A tyrosine, two places along a strand from a lysine, marked the site on the target, a molybdopterin synthase sulfur carrier subunit from the Asgard group. The binder was an antibody Fv. All structures and outcomes described here were computed by a structural model and remain unverified by experiment.

Target sequence: MNVFVKLYATLRRFAPDDVELGGTFLVEIDTPTINGVLKSLGISAEQAKIIMVNGIRITDYNHNLSPNDTIVIFPPVGGG

Starting Fv: VH: QVQLQQSGAELVKPGASVKLSCKASGYTLTDYQLHWVKQRPGQGLEWIGEIFPLIGFPNYNQIFEGKATLTVDKSSTTAYLQLSSLTSEDSAVYYCARYDFQLRGFDYWGQGTSVTVSS VL: DIVMTQSPSSLTVTAGEKVTMTCKSSQSFSKSSKKNVVDTWYQQIPGQPPKLLIYWPSARASGVPDRFTGSGSGTDFTLTISSVQAEDLAVYYCQNYDDDTNTFGVGTKLELK

Here is the predicted structure of the unmutated complex.
């Protein structure tokens, strides 16, 4: 299943090398959940503090995703 | 009805700063990004940057870093574009636009604000 | 840097003609599963803000007549107007959202004779 991902701030280093700064990119996932996206990108739950699915904040990492959903991920704010 | 209402035309001197506003109504502000786009007279569209109002976190086109500052006031549902150290190259119409994550496009645009920098 | 190349730069046509314009991205949207492959089209009537016309993958925005058709994939995209009307006189811009540059094409100006 494919979803779109956008990474903010320090998380941008997990984006593919061919995605310019802060761009949205496709991710193919086997498990259609937030955890599935994080695993595919190598991002830990501690690094992914705020997660938005189609503009709505989601806190359940087992939240089910639909094809072509857009996932926006922010790190902890304020260094922490 | 979704509406992005932009502030009025600005006539400013070189070296000054200007702050443009974009008042959003008719939708939940924190569910969408707001973007800003520059258009010089007779020229095409140039992306300035984006802000996610829920977090207040801006992201800029590299060529506008240091020139543009994006902020949002959630209580007034108003986004702002501040332009600093103005030159004649900053004379343009500036649009705000709402980004829809499901459409992956700017589905609503403000009417634009004209900025004229003249000595 | 992504460069969006639109062709032609302008068209002068008579009402009822079919027109096709193209947009080409300098970056490949090839087999990289992590690339964003979104491309969109905007219409800007003189003196008005741009308006969303076509969004990914080729859907018409609300209120857009079915004479407008978007198509393409990878780096190559087209906008077709099957029978041009006077109200279609505008500049048409493509945009790529595969990174944070959000680069617009330079536009194709459509004029009616």
């Amino acid at each position: 299943m494919n979803v779109f991902v956008k990474l903010y701030a320090t998380l941008r280093r997990f984006a593919p090398d061919d995605v310019e700064l802060g761009g949205t990119f496709l991710v193919e996932i086997d498990t259609p959940t937030i955890n599935g996206v994080l695993k595919s990108l190598g991002i830990s739950a501690e690094q992914a503090k705020i997660i938005m699915v189609n503009g709505i904040r989601i806190t359940d990492y087992n939240h089910n995703l639909s094809p072509n959903d857009t996932i926006v991920i922010f790190p902890p704010v304020g260094g922490g | 009805q979704v509406q992005l209402q932009q502030s009025g035309a600005e006539l400013v001197k070189p070296g000054a700063s200007v702050k443009l506003s974009c008042k959003a109504s008719g939708y939940t502000l924190t569910d969408y990004q707001l973007h800003w786009v520059k258009q010089r007279p007779g020229q095409g569209l140039e992306w300035i940057g984006e802000i996610f109002p829920l977090i207040g976190f801006p992201n800029y086109n590299q060529i506008f870093e240091g020139k543009a500052t994006l902020t949002v006031d959630k209580s007034s549902t108003t986004a702002y574009l501040q332009l600093s150290s103005l030159t004649s190259e900053d004379s343009a119409v500036y649009y705000c636009a709402r980004y829809d994550f499901q459409l992956r496009g700017f589905d609503y645009w403000g009417q634009g604000t004209s900025v004229t920098v003249s000595s | 840097d992504i460069v969006m190349t639109q062709s032609p730069s302008s068209l002068t046509v008579t009402a009822g003609e079919k027109v096709t314009m193209t947009c080409k991205s300098s970056q490949s949207f090839s087999k990289s599963s992590k690339k964003n492959v979104v491309d969109t089209w905007y219409q800007q009537i003189p003196g008005q803000p741009p308006k969303l016309l076509i969004y990914w993958p080729s859907a018409r925005a609300s209120g857009v007549p079915d004479r407008f058709t978007g198509s393409g994939s990878g780096t190559d995209f087209t906008l077709t107007i099957s029978s041009v009307q006077a109200e279609d006189l505008a500049v048409y811009y493509c945009q790529n959202y595969d990174d944070d540059t959000n680069t617009f094409g330079v536009g194709t100006k459509l004029e009616l004779k």

Residues are numbered sequentially along each chain, not by an antibody scheme. At the start, heavy-chain Q33 and E50 hydrogen-bonded to target Y8, and E50 formed a salt bridge with target K6. Heavy-chain CDR-H2 lay over target I50, M52 and F74, while the light chain approached the target loop containing D18 and E20. Each variant was made from the best design so far, called the parent.

## Variant 1

Heavy-chain R104→K was combined with light-chain K34→Y and V37→H. The arginine had packed against target F4 and hydrogen-bonded to T70 and the N68 backbone. Light-chain K34 had grazed target F25, and V37 had no steady contact.

The variant's predicted hold on the target was firmer, and it became the parent. The lysine, also long and cationic, kept the arginine's contacts, while neither new light-chain residue engaged the target steadily. Heavy-chain F52 gained packing on target Y8, but the source of the improvement was unclear.

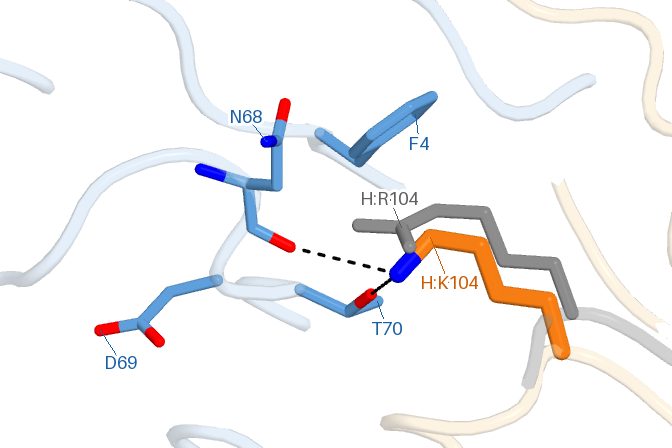
Heavy-chain R104→K, with the old side chain in gray, the new in orange and target F4, N68, D69 and T70 in blue. Here and below, any dashes link polar atoms that lie close in one sampled model; the description keeps to bonds found in a majority of the models.

## Variant 2

Heavy-chain F52→M accompanied light-chain S33→L. The phenylalanine had rested on target Y8, M52, V72 and F74, whereas the serine had no regular partner.

The computed outcome was essentially no change, and the parent stayed. The methionine kept that packing except at target V72, suggesting that a flexible hydrophobe could substitute for the ring. The leucine reached target T24 and F25, but light-chain S32 lost its hydrogen bond to target D18.

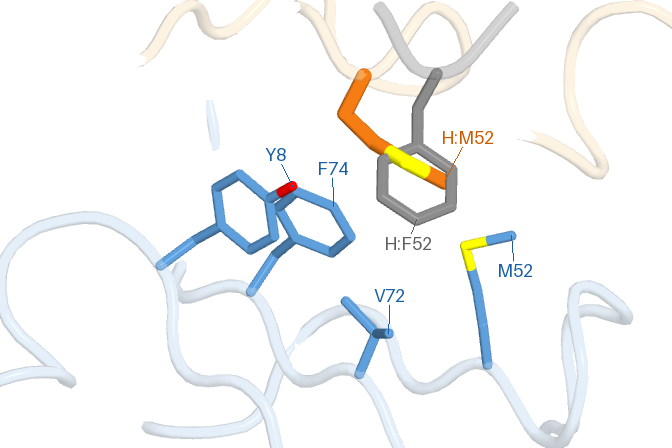
Heavy-chain F52→M beside target Y8, M52, V72 and F74.

## Variant 3

The light chain received S33→T, K35→I and D98→T. Only the aspartate had a notable neighbor, the like-charged target E20.

With these replacements, predicted binding stayed about level, and none was kept. Light-chain I35 packed on target L26 and T98 on target T24, while T33 made no steady contact. Losing the bond from light-chain S32 to target D18, and the packing of heavy-chain F52 on target Y8, may have offset those additions.

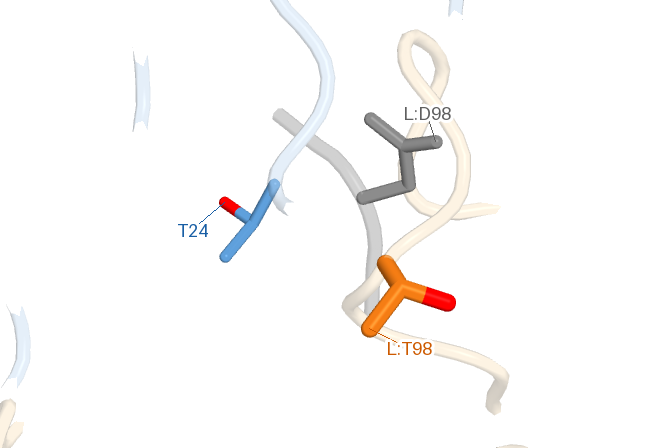
Light-chain D98→T near target T24, with the old binder laid onto the new pose.

## Variant 4

Heavy-chain Y32→H was paired with light-chain D99→N. The tyrosine had no lasting contact, and in this parent the aspartate formed a salt bridge with target K6.

Binding rose in the model, and this variant became the parent. Neither new residue touched the target steadily, so the contacts did not explain the gain. Removing a negative charge near the acidic target loop was one possible benefit.

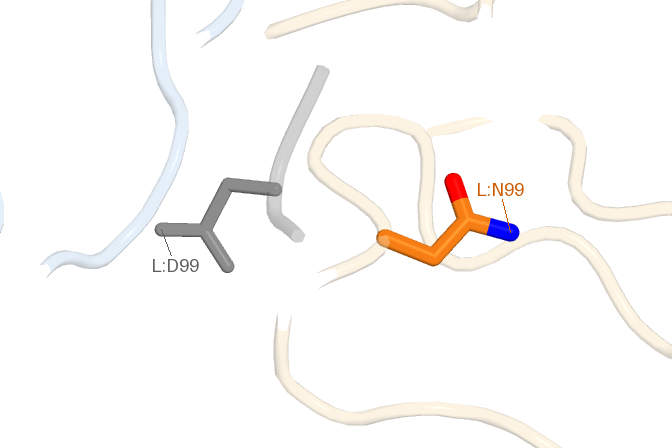
Light-chain D99→N, with the old binder laid onto the new pose and no target residue close enough to draw.

## Variant 5

Heavy-chain F52→R came with light-chain F29→L. The former ring had covered target M52, V72 and F74, and the latter had leaned on target D18.

The predicted hold was far looser, with no dependable pose, and the variant was discarded. Burying a charge against a hydrophobic patch is costly, which made the arginine the likelier cause, although the leucine was not tested alone.

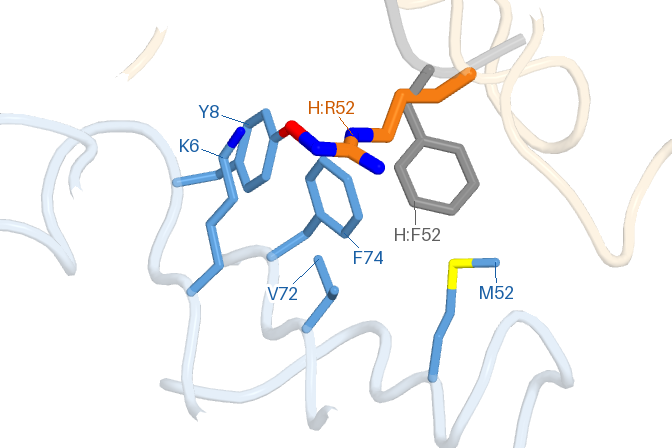
Heavy-chain F52→R with target K6, Y8, M52, V72 and F74.

## Variant 6

Heavy-chain D31→L, F52→I and I55→V joined light-chain F29→E. In that order, the old residues had touched target I56, the M52/V72/F74 patch, F74 and D18.

The result was a loss in modelled engagement, so the parent stood. The leucine added target G55 and the valine kept F74. The isoleucine met target Y8 and F74 but missed M52 and V72, perhaps because it was short and branched. The glutamate lost contact with target D18, which may have repelled it.

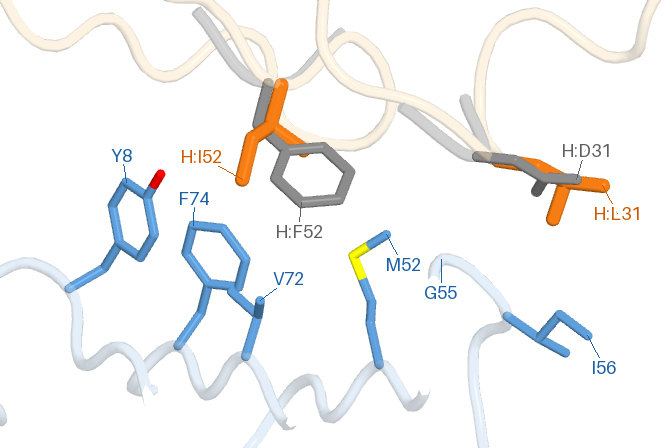
Heavy-chain F52→I and D31→L against target Y8, M52, G55, I56, V72 and F74.

## Variant 7

Heavy-chain Q33→K and F101→L were made with light-chain K31→I. The glutamine had hydrogen-bonded to target Y8, and the old lysine had touched target D18. The phenylalanine had packed on target N54, G55, T70 and V72, with a backbone hydrogen bond to T70.

Predicted binding fell steeply, no reliable pose emerged, and the variant was dropped. The new lysine probably faced repulsion from target K6, and leucine may have covered too little of the ring's seat.

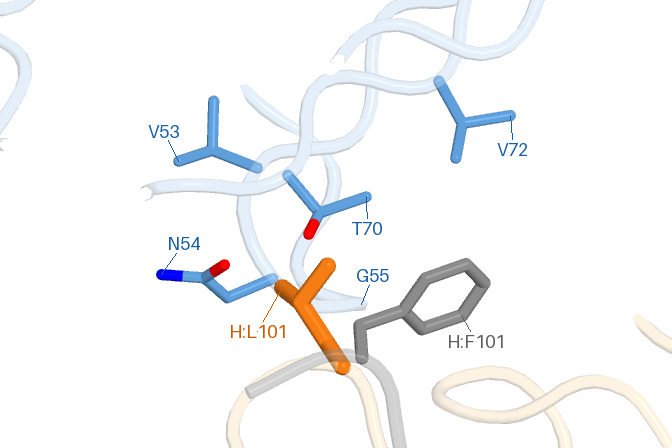
Heavy-chain F101→L, laid onto the earlier pose, with target V53, N54, G55, T70 and V72.

## Variant 8

The heavy chain received D31→Y and L54→P, at positions that had packed on target I56 and M52, respectively.

Binding dropped in the model, and neither replacement was retained. Both contacts survived, and light-chain D100 gained one with target G22, leaving the loss unexplained. Proline, which restricts the backbone, may have strained CDR-H2.

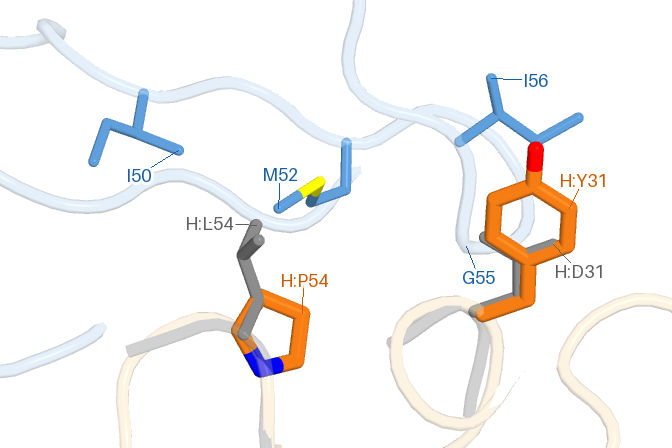
Heavy-chain D31→Y and L54→P near target I50, M52, G55 and I56.

## Variant 9

Heavy-chain D31→F, F52→M and P58→A were combined. The aspartate had touched target I56, the phenylalanine target M52, V72 and F74, and the proline nothing consistently.

The predicted grip tightened, making this the new parent. The new ring packed on target I56, plausibly a better match than a carboxylate. The methionine kept its predecessor's partners and added target Y8, while the alanine stayed clear. Since F52→M had made no evident difference in variant 2, the other replacements probably contributed.

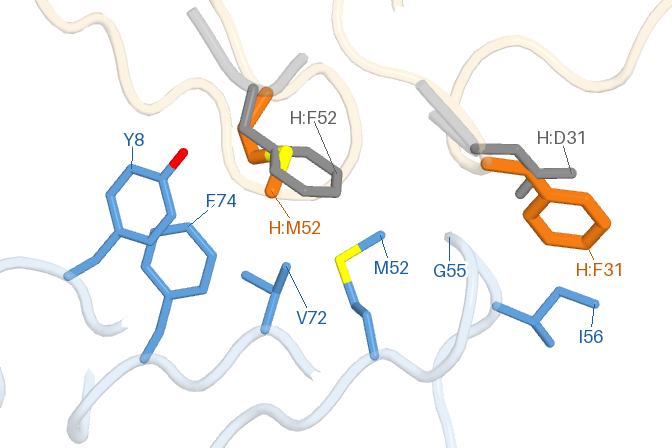
Heavy-chain F52→M and D31→F with target Y8, M52, G55, I56, V72 and F74.

## Variant 10

Heavy-chain Q33→E and Q102→G accompanied light-chain D100→G. The glutamines had bonded to target Y8 and packed on target N54, respectively, and the aspartate had formed a salt bridge with target R12.

Computed engagement was about unchanged, and the parent remained. The glutamate kept the bond to target Y8 and added a salt bridge with K6, while both glycines merely brushed the target. The pose shifted, trading some packing contacts for others and breaking the bond between heavy-chain E50 and target Y8. Gains and losses apparently balanced.

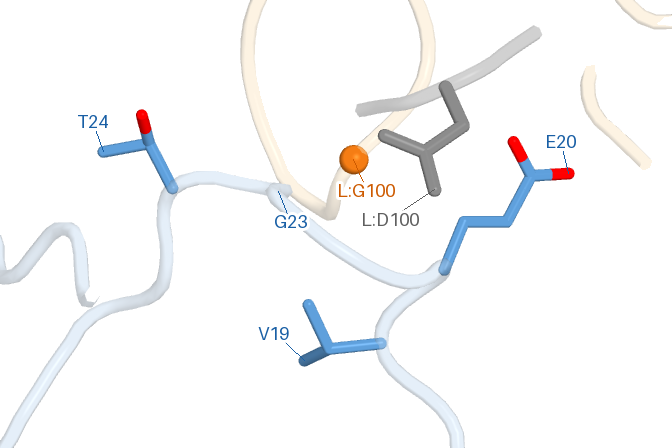
Light-chain D100→G beside target V19, E20, G23 and T24, with the old binder laid onto the new pose.

## Variant 11

Light-chain D98→F and N102→Y introduced aromatic rings into CDR-L3. The aspartate had packed against and hydrogen-bonded to target T24, whereas the asparagine had no steady partner.

Predicted binding went down sharply, and the variant was rejected. Neither ring found a lasting contact. Heavy-chain E50 also lost its bond to target Y8, and light-chain S32 left target P16, suggesting that the added bulk disturbed neighboring loops.

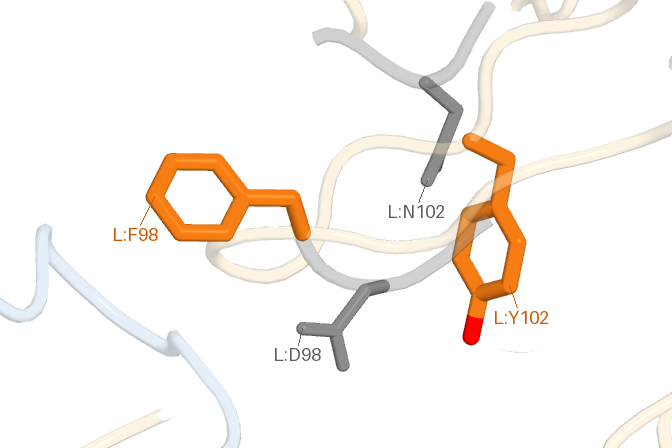
Light-chain D98→F and N102→Y, with the old binder laid onto the new pose and no target residue near enough to show.

## Variant 12

Heavy-chain F31→L, L54→V and Q102→D came with light-chain S30→G. The heavy-chain residues had packed on target I56, on M52 and R57, and on N54, respectively. The serine had hydrogen-bonded to the backbone of target D18.

Modelled binding dropped greatly, and the parent was kept. The leucine still met target I56, but the valine lost R57, and the aspartate and glycine only skimmed their partners. Heavy-chain F101 lost its backbone bond to target T70. Shortening several side chains together probably loosened the fit.

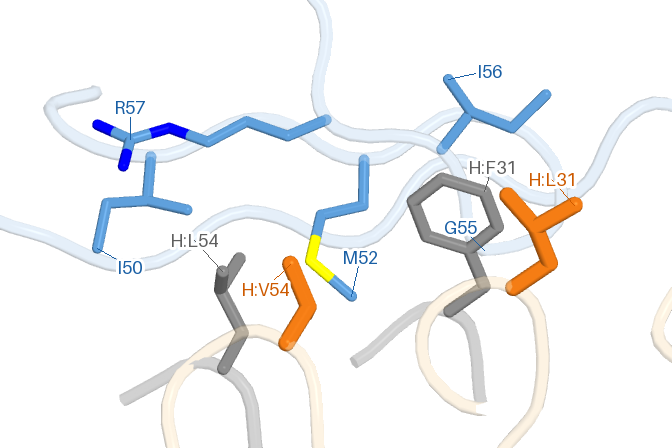
Heavy-chain F31→L and L54→V near target I50, M52, G55, I56 and R57.

## Variant 13

Heavy-chain E50→I was paired with light-chain S32→A. The glutamate had hydrogen-bonded to target Y8. The serine had packed on target P16, hydrogen-bonded to D18 and formed a backbone-to-backbone bond with L26.

The predicted hold was much weaker, with no trustworthy pose, and the variant was set aside. Each replacement removed a hydrogen-bonding side chain, so either or both could have been responsible.

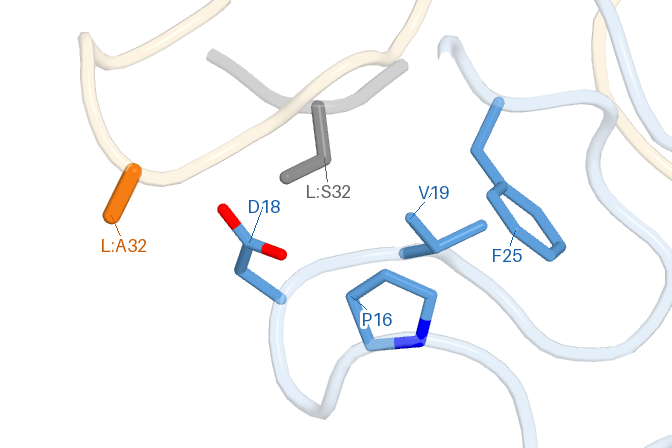
Light-chain S32→A, laid onto the earlier pose, with target P16, D18, V19 and F25.

## Variant 14

The light chain received S32→F and Y34→R. The serine had engaged target P16, D18 and L26, and the tyrosine had packed on target F4 and T24.

The computed outcome was a loss, and the parent stayed. The phenylalanine packed on target P16 and F25 but made neither of the serine's hydrogen bonds, while the arginine had no steady contact. The new packing apparently could not repay what was removed.

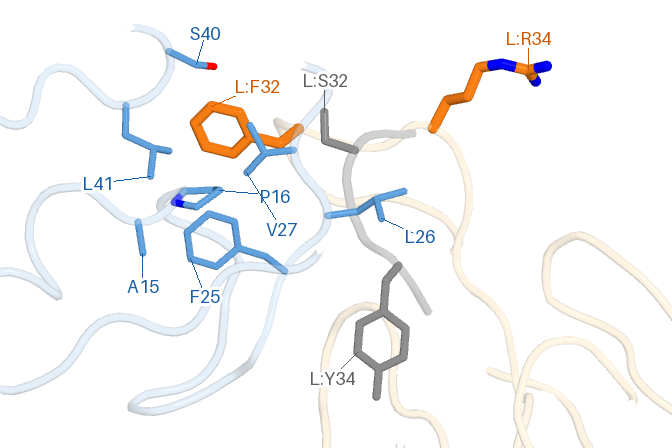
Light-chain S32→F and Y34→R among target A15, P16, F25, L26, V27, S40 and L41, with the old binder laid onto the new pose.

## Variant 15

Heavy-chain F101→N joined light-chain S32→Y, D98→S and D100→G. The ring had sat on target N54, G55, T70 and V72. The light-chain residues had bonded to target D18 and L26, to T24, and to R12, respectively.

Predicted binding fell heavily, no credible pose was found, and nothing was carried forward. The small, polar asparagine probably could not replace the ring's packing, but the light-chain changes prevented assigning the loss to it alone.

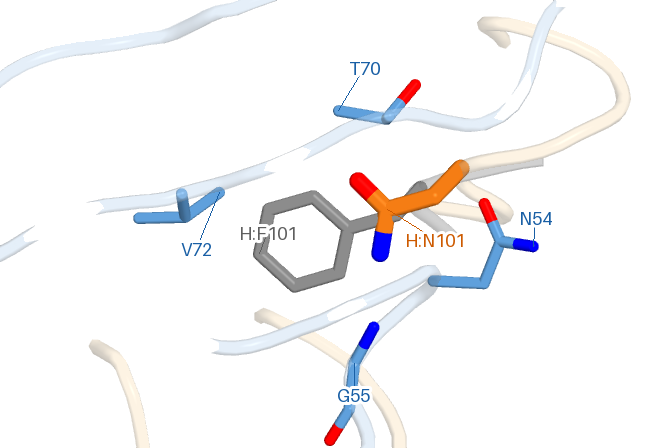
Heavy-chain F101→N with target N54, G55, T70 and V72.

## Variant 16

Heavy-chain T28→D, Q33→E and Q102→G were combined with light-chain N36→S. The glutamines had engaged target Y8 and N54, respectively, and the other residues had no steady partners.

Binding rose in the model, and the variant became the parent. The glutamate again bonded to both target K6 and Y8, and the pose shifted, bringing heavy-chain F31 onto target M52 and heavy-chain L54 onto target I50 and F74. Variant 10 had shared Q33→E and Q102→G without a gain, so the difference presumably lay in keeping light-chain D100 or in the new aspartate and serine, although neither of those touched the target steadily.

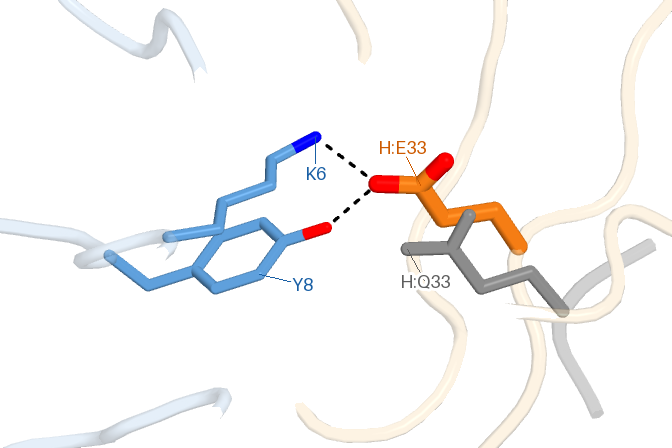
Heavy-chain Q33→E beside target K6 and Y8.

## Variant 17

Light-chain Y97→E accompanied D100→G. The tyrosine had grazed target T24, and in the shifted pose the aspartate lay near the like-charged target E20.

The predicted hold was firmer, and this variant took over as parent. Both new residues lightly touched the target loop around G22 and G23. Heavy-chain F57 gained packing on target L21 and G22, and light-chain N99 bonded to the target D18 backbone. Glycine may have let the loop approach by removing charge and bulk, though it had accompanied no gain in variants 10 and 15.

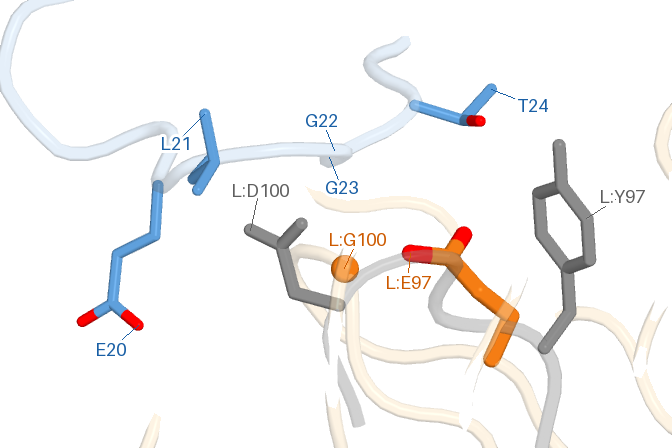
Light-chain D100→G and Y97→E along target E20, L21, G22, G23 and T24.

## Variant 18

Light-chain Y34→S was paired with E97→H. The tyrosine had packed on target P16, and the glutamate had brushed target G22, G23 and T24.

Modelled engagement declined, and the parent was retained. The serine bonded to the target L26 backbone, but the histidine made no steady contact. Heavy-chain F57 left target L21 and G22 for R12, and light-chain N99 lost its bond to target D18, suggesting that the close fit to the loop had come undone.

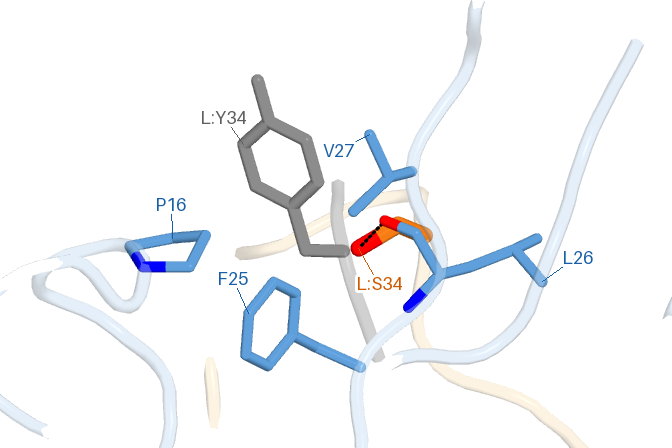
Light-chain Y34→S near target P16, F25, L26 and V27.

## What the predictions favored

Variant 17 was the best design, with a confidently modelled interface and predicted binding far better than at the start. It carried heavy-chain T28→D, D31→F, Y32→H, Q33→E, F52→M, P58→A, Q102→G and R104→K, and light-chain K34→Y, N36→S, V37→H, Y97→E, D99→N and D100→G.

Final Fv: VH: QVQLQQSGAELVKPGASVKLSCKASGYDLTFHELHWVKQRPGQGLEWIGEIMPLIGFANYNQIFEGKATLTVDKSSTTAYLQLSSLTSEDSAVYYCARYDFGLKGFDYWGQGTSVTVSS VL: DIVMTQSPSSLTVTAGEKVTMTCKSSQSFSKSSYKSHVDTWYQQIPGQPPKLLIYWPSARASGVPDRFTGSGSGTDFTLTISSVQAEDLAVYYCQNEDNGTNTFGVGTKLELK

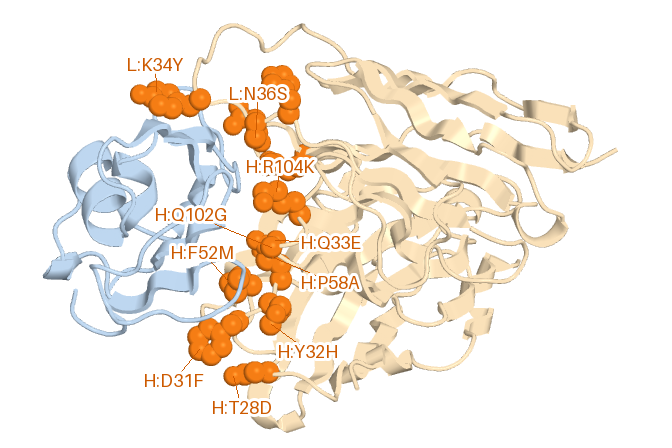
The final complex, with the target in pale blue, the binder in pale orange and the side chains that differ from the start as orange spheres.

The predictions favored glutamates at heavy-chain 33 and 50 facing target K6, with the former also bonding to Y8. Target Y8, I50, M52 and F74 suited a hydrophobic cover: phenylalanine at heavy-chain 31 and 57, methionine or phenylalanine at 52, leucine at 54 and isoleucine at 55. Heavy-chain 101 appeared to need its ring over target N54, G55, T70 and V72, while lysine or arginine at 104 could span target F4, N68 and T70.

On the light chain, the model favored serine at 32 for target D18, tyrosine at 34 for target P16, and uncharged asparagine and glycine at 99 and 100 beside the acidic loop. Because replacements came in groups, these preferences remained inferences. The predictions argued against positive charge at heavy-chain 33 or 52, smaller side chains at heavy-chain 54 or 101, added rings at light-chain 98 and 102, and giving up the hydrogen-bonding side chains at heavy-chain 50 and light-chain 32.